Q: What is the target, and where is the site?

A: It is an InsJ-like helix-turn-helix protein of insertion element IS150, from Peptoniphilaceae, possibly just one domain. The site spans helical surfaces and a short connecting loop.

Q: Here is the target: MTKYSTEFKMKVVKEYLKGNMGYINLAKKYNISNESVVRRWVNAFKIQGYDGLKVSRKNKKYSLDFKLTCT

And the starting antibody Fv: VH: EVQLLESGGGLVQPGGSLRLSCAASGFLSENDILSWVRQAPGKGLEWVSSIFVTGPVTRYADSVKGRFTISRDNSKNTLYLQMNSLRAEDTAVYYCARIHFGGRYGSRSDDVWGQGTTVTVSS VL: QAVLTQPASLSASPGASASLTCTLRSGISVGVYNIIWYQQKPGSPPQYLLRYYSDSLKQQGSGVPSRFSGSKDASANAGILLISGLQSEDEADYYCMIQDLIALVFGGGTKLTVL

This is the structural model for those sequences.
Amino acid sequence: MTKYSTEFKMKVVKEYLKGNMGYINLAKKYNISNESVVRRWVNAFKIQGYDGLKVSRKNKKYSLDFKLTCT
Amino acid sequence: EVQLLESGGGLVQPGGSLRLSCAASGFLSENDILSWVRQAPGKGLEWVSSIFVTGPVTRYADSVKGRFTISRDNSKNTLYLQMNSLRAEDTAVYYCARIHFGGRYGSRSDDVWGQGTTVTVSS
Amino acid sequence: QAVLTQPASLSASPGASASLTCTLRSGISVGVYNIIWYQQKPGSPPQYLLRYYSDSLKQQGSGVPSRFSGSKDASANAGILLISGLQSEDEADYYCMIQDLIALVFGGGTKLTVL
Repeated sequence: MTKYSTEFKMKVVKEYLKGNMGYINLAKKYNISNESVVRRWVNAFKIQGYDGLKVSRKNKKYSLDFKLTCT
Repeated sequence: EVQLLESGGGLVQPGGSLRLSCAASGFLSENDILSWVRQAPGKGLEWVSSIFVTGPVTRYADSVKGRFTISRDNSKNTLYLQMNSLRAEDTAVYYCARIHFGGRYGSRSDDVWGQGTTVTVSS
Repeated sequence: QAVLTQPASLSASPGASASLTCTLRSGISVGVYNIIWYQQKPGSPPQYLLRYYSDSLKQQGSGVPSRFSGSKDASANAGILLISGLQSEDEADYYCMIQDLIALVFGGGTKLTVL
């Protein structure tokens, strides 16, 4: 059973994007199974906006690696 | 560290078009956004448009929606602002800014601004 | 109605403190936003000073002296930039900003004069 509505995903994504909480702590706060779920929602939102959080018949495979580099 | 350099400003007539560029040096993190912010002579800062570094989601201020388009060339680490149907009230210094989101605290969390490029819209 | 309101000007003496306010309009709570502060001197781009969400979730900009600090006044629904030990170089325009996703909202700015 899917427990995560689009509105709930959007709430979590908005909170992440405030910059005050990392994926692990946010997953703990909302009892989400693991931080990779939150990371996938954030990435989907960055690519497709609100539509990326909706349930879809067409499963899209995201690139797993946004290269996070510091210089 | 990240550095930003705007170019492409100039004098243009009302109704004209102009394309601004912002070259980024250094690496941008997955949580960054790139923004255009403008400042009319003697006035305050006004947000124009933003895009996620990992794109393509964008947002625009109401005053420019439908006339301006923000875009990014990831291969060249360059941000663009295509400005069409220019008006006198678009006259300003245009800054490019990198805003850091969703990250850990530290020196890489600093917002970074370019030096700006001047757009003058006048008959 | 402006989303963020800053007083247009403020004056203070060298060595004193200045308290710059950034008031959110009714219906928007200061408690749910990072308040970001920038300094701008004539002819220069804005410079990042700091951001403040809470005492445990704040970040000082690189090279920004510790005499610059952020806080919030919940009863006034405002972010606060405190500058202690004022120096003549602190004379500048100061902007607050909040983020709604990737949209940015700036205050109108405060011109700080150090006399």

How should I read the comparisons?

A: All structures and binding outcomes come from computed models of the complex, not from measurements. Each mutant is compared with the template, the best design so far. Numbering runs sequentially along each chain, without an antibody scheme. The starting Fv has no reliable placement on the target, so its contacts are unknown.

Q: Say we engineer in heavy-chain T54D (CDR-H2), heavy-chain G102H (CDR-H3) and light-chain N34G (CDR-L1). Gain, loss, or no real change?

A: A predicted loss. The placement stays uncertain, and no single mutation can be blamed.

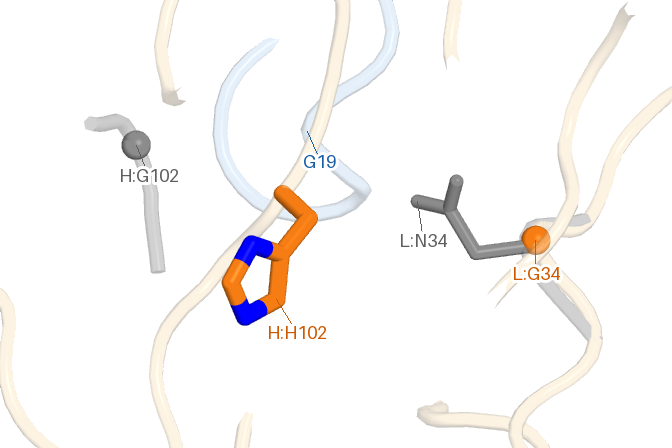
Heavy-chain G102H and light-chain N34G with target G19, showing old side chains in gray, new ones in orange and target residues in blue. Throughout, dashed lines are the polar contacts of just the one model drawn; the discussion ignores those that don't recur across predictions.

Q: Briefly: light-chain N34E and binding?

A: It is predicted to impair it. A neutral amide becomes a negative charge, but there are no dependable contacts to explain the cost.

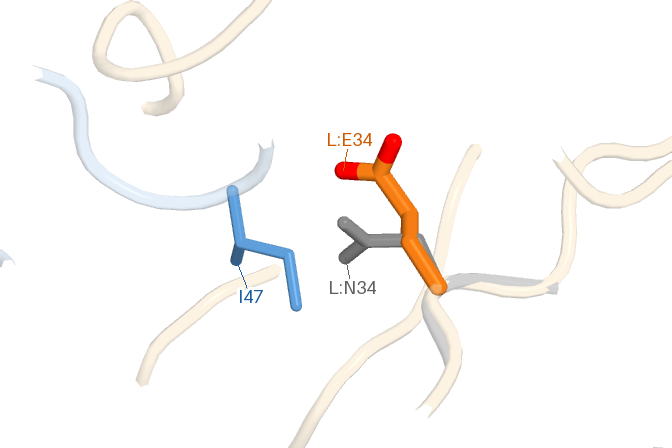
Light-chain N34E with target I47.

Q: Say whether heavy-chain F27S in CDR-H1, with F52H and T54S in CDR-H2, hurts or helps.

A: The combination hurts in the model. Losing both phenylalanines removes hydrophobic surface, which might matter, though the docking remains unresolved.

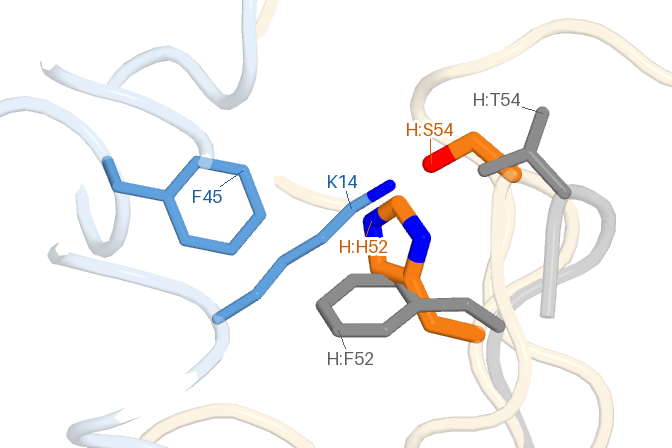
Heavy-chain F52H and T54S with target K14 and F45.

Q: If we introduce heavy-chain F52E alone, should we expect improvement?

A: No, expect a decline. No contacts can be assigned, but a carboxylate may be a poor substitute for an aromatic ring here.

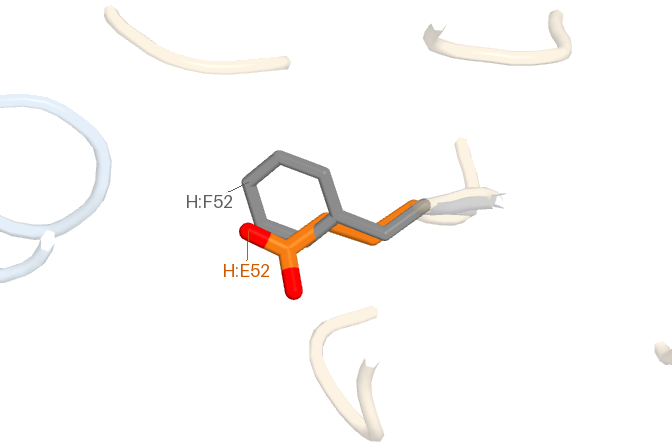
Heavy-chain F52E, with no target residue close enough to draw.

Q: Say we make heavy-chain V57I, in CDR-H2. Gain, loss, or no real change?

A: No real change is predicted. Isoleucine adds a carbon to a similar branched side chain, and the complex is still ill-defined. The template keeps valine.

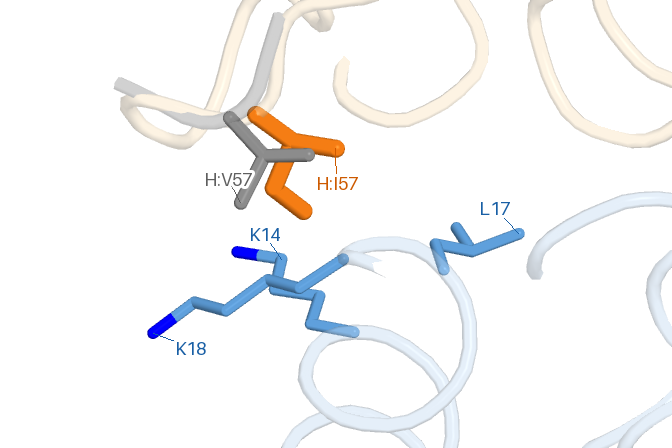
Heavy-chain V57I with target K14, L17 and K18.

Q: Briefly: heavy-chain F52S and binding?

A: It impairs predicted binding, again without a trustworthy placement. Since small, neutral serine and charged glutamate both fall short, the position probably prefers a large hydrophobic side chain.

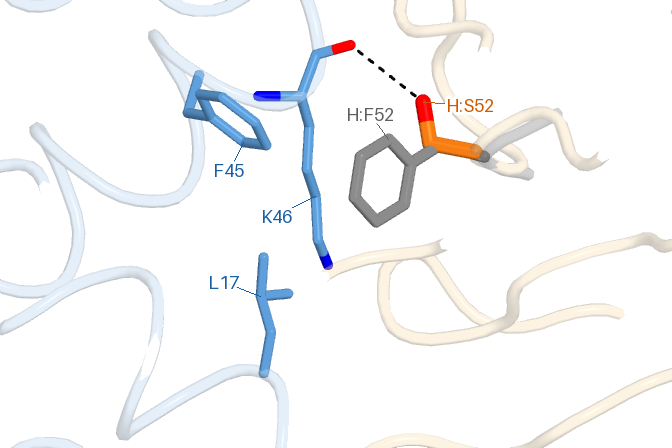
Heavy-chain F52S with target L17, F45 and K46.

Q: Does heavy-chain G55Q, in the same loop, hurt or help?

A: Neither, by the predictions. The added side chain seems tolerated but does not settle the docking, so glycine stays.

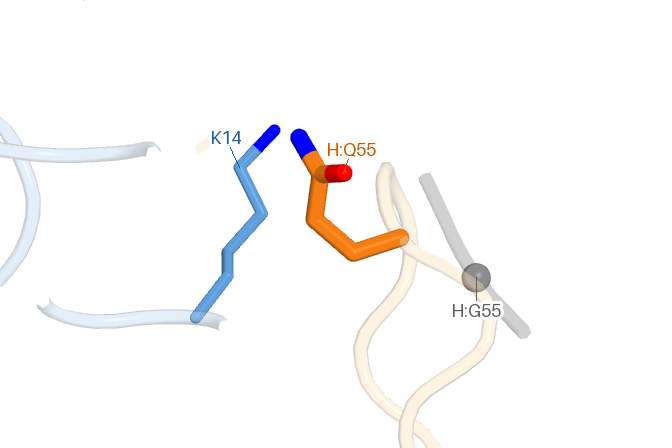
Heavy-chain G55Q with target K14.

Q: If we introduce heavy-chain R108K in CDR-H3, should the binder improve?

A: No, expect no meaningful change. The positive charge is conserved and the placement remains doubtful. The starting Fv is still the template.

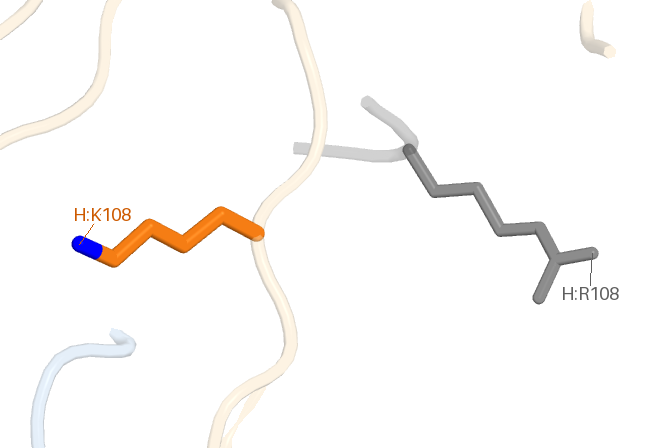
Heavy-chain R108K, with no target residue within drawing range.

Q: Say we engineer heavy-chain Y105G into CDR-H3. Gain, loss, or no real change?

A: A large predicted gain, and this mutant becomes the template. The glycine makes no consistent target contact, so direct interactions don't explain it. Perhaps, in this sequence context, removing the ring lets the loop adopt a more suitable shape.

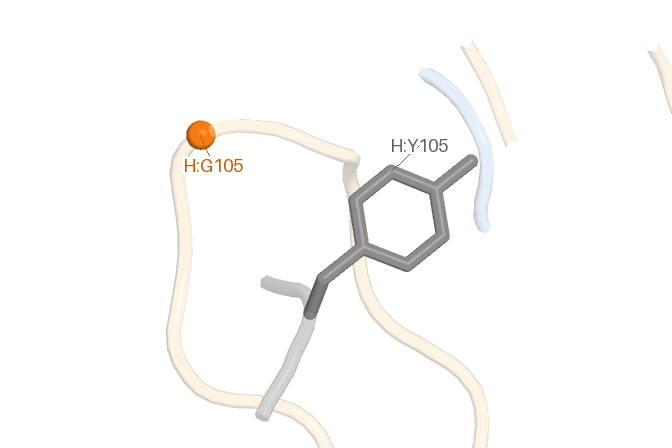
Heavy-chain Y105G, with no target residue near enough to show.

Q: Heavy-chain G103 now grazes target G19 and M21. Briefly: G103R and binding?

A: It impairs it in the model. Arginine lies against target N20, M21 and G22, and heavy-chain F101 gains a backbone-to-backbone hydrogen bond with target G19, but the Fv shifts. Accommodating the long side chain may force a poorer overall fit. Glycine stays.

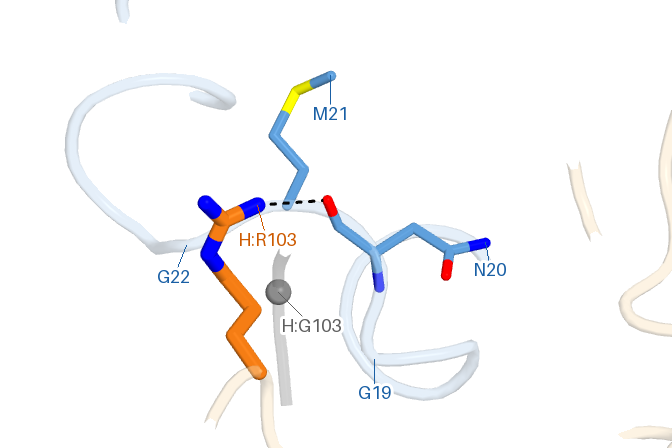
Heavy-chain G103R with target G19, N20, M21 and G22.

Q: Take heavy-chain G105Y and S107P with light-chain Q99L, in CDR-L3. Neither heavy-chain residue holds a lasting target contact, and the glutamine only brushes target L17. Does the set hurt or help?

A: It helps predicted binding, and all three mutations enter the template. Heavy-chain Y105 rests on target I24, heavy-chain P107 on target G19, and light-chain L99 on target K18.

Elsewhere, heavy-chain E30 gains a salt bridge with target R39, and light-chain Y33 meets target K18. Light-chain N34 trades hydrogen bonds to target N20 and the K18 backbone for bonding to the G19 backbone, while the light-chain V32 backbone loses its bond to target K18.

Leucine plausibly suits the lysine's hydrocarbon stem, and proline may stiffen CDR-H3 so that the restored tyrosine fits. Their contributions cannot be separated.

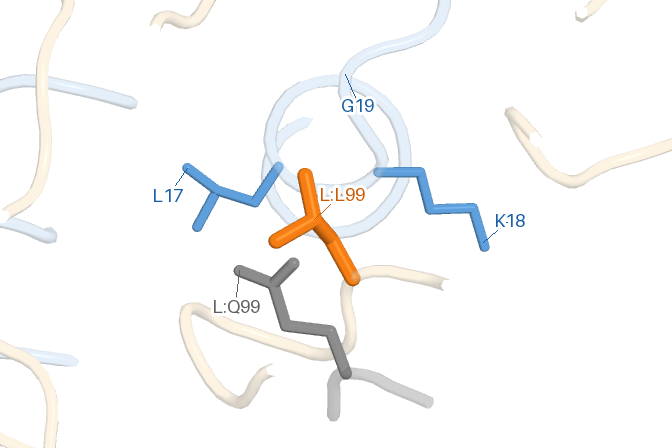
Light-chain Q99L with target L17, K18 and G19.

Q: Heavy-chain F101, in CDR-H3, sits against target Y16, L17 and G19. If we introduce F101Y, should we expect improvement?

A: Yes, improvement is expected, and this mutant is the new template. The ring keeps target Y16 and L17 but leaves G19. The hydroxyl shows no hydrogen bond to the target, so the contacts leave the gain unexplained.

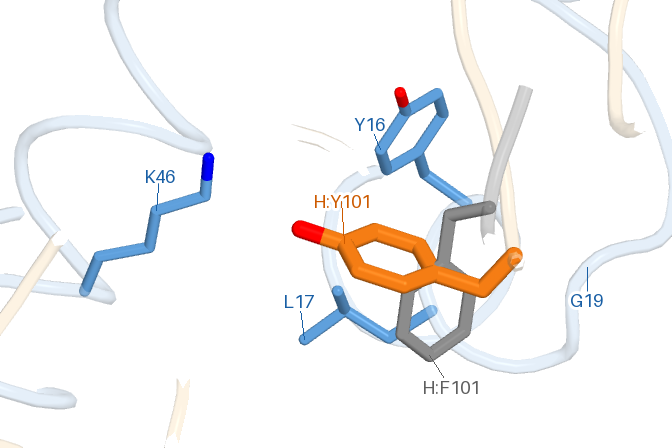
Heavy-chain F101Y with target Y16, L17, G19 and K46.

Q: Say we combine heavy-chain F52L and G103I with light-chain N34H. Gain, loss, or no real change?

A: In the template, heavy-chain F52 nestles against target L17, F45 and K46. The heavy-chain G103 backbone hydrogen-bonds to target Y16 and Y23, and light-chain N34 bonds to target G19 and N20.

The prediction is a large loss. None of the new residues keeps a stable target contact, and the Fv moves. Heavy-chain E30 loses its links to target R39 and K46, and heavy-chain N31 its hydrogen bond to target Y16. Several anchors probably fail together, though which mutation matters most is unclear. The template stands.

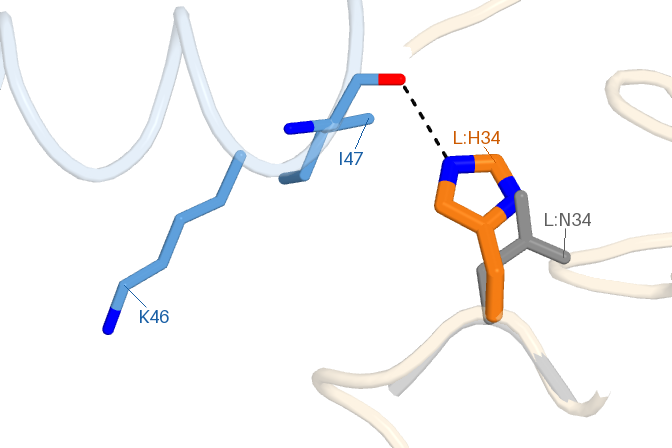
Light-chain N34H with target K46 and I47.

Q: Heavy-chain G106, in CDR-H3, only skims target M21 and G22. Briefly: G106Q and binding?

A: It sharply impairs modelled binding, so it is not kept. Glutamine finds no steady partner and the Fv repositions. Heavy-chain G103 loses its backbone bonds to target Y16 and Y23, and heavy-chain R104 its bond to Y23. Heavy-chain V57 now touches target I47 and Q48, and light-chain N34 bonds to the target K18 backbone, without compensating. The loop likely needs glycine's small size or flexibility here.

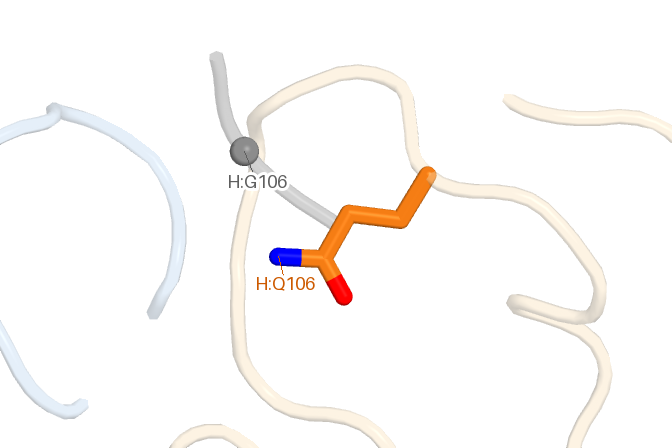
Heavy-chain G106Q, with no target residue close enough to appear.

Q: Say whether heavy-chain G103T hurts or helps, replacing the glycine whose backbone bonds to target Y16 and Y23.

A: It is predicted to hurt greatly, and is dropped. Threonine makes only glancing contact with target G19 and N20. Heavy-chain E30 loses its salt bridge with target R39, and light-chain L57 leaves target M21. Together with arginine, and isoleucine in its combination, this suggests that a side chain here keeps the loop from seating properly.

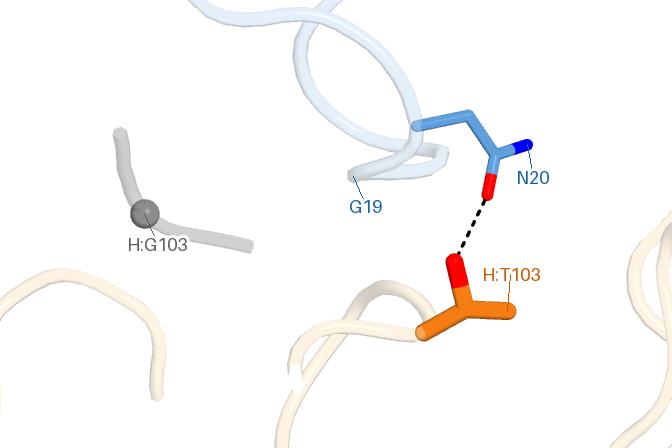
Heavy-chain G103T with target G19 and N20.

Q: Which design ranks best overall?

A: The one carrying heavy-chain F101Y and S107P and light-chain Q99L, with heavy-chain Y105 as at the start. Its predicted binding is far better than the starting Fv's, and its interface is confidently modelled.

Its sequence is: VH: EVQLLESGGGLVQPGGSLRLSCAASGFLSENDILSWVRQAPGKGLEWVSSIFVTGPVTRYADSVKGRFTISRDNSKNTLYLQMNSLRAEDTAVYYCARIHYGGRYGPRSDDVWGQGTTVTVSS VL: QAVLTQPASLSASPGASASLTCTLRSGISVGVYNIIWYQQKPGSPPQYLLRYYSDSLKQQGSGVPSRFSGSKDASANAGILLISGLQSEDEADYYCMILDLIALVFGGGTKLTVL

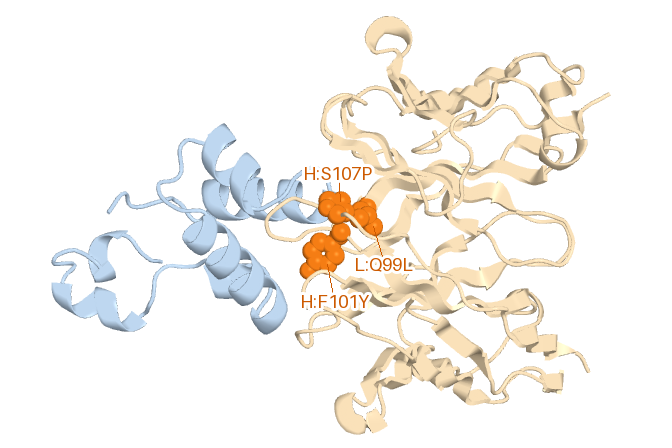
The whole final complex, with the target pale blue, the binder pale orange and side chains that differ from the start as orange spheres.

Q: So what does this target want from a binder?

A: The predictions favor a CDR-H3 whose backbone hydrogen-bonds to target Y16, Y23 and I24, with glycines at heavy-chain 103 and 106. Around them, heavy-chain Y101 covers target Y16 and L17, while heavy-chain Y105 and P107 and light-chain L99, favored as a set, offer nonpolar surfaces to target I24, G19 and K18.

They also favor an aromatic heavy-chain F52 against target L17, F45 and K46, and a neutral amide at light-chain 34 for the target's loop. In the best model, acidic heavy-chain E30 and basic R104 pair with target R39 and E35, respectively.

They argue against side chains at those two glycines, small or charged replacements for heavy-chain F52, and glutamate at light-chain 34.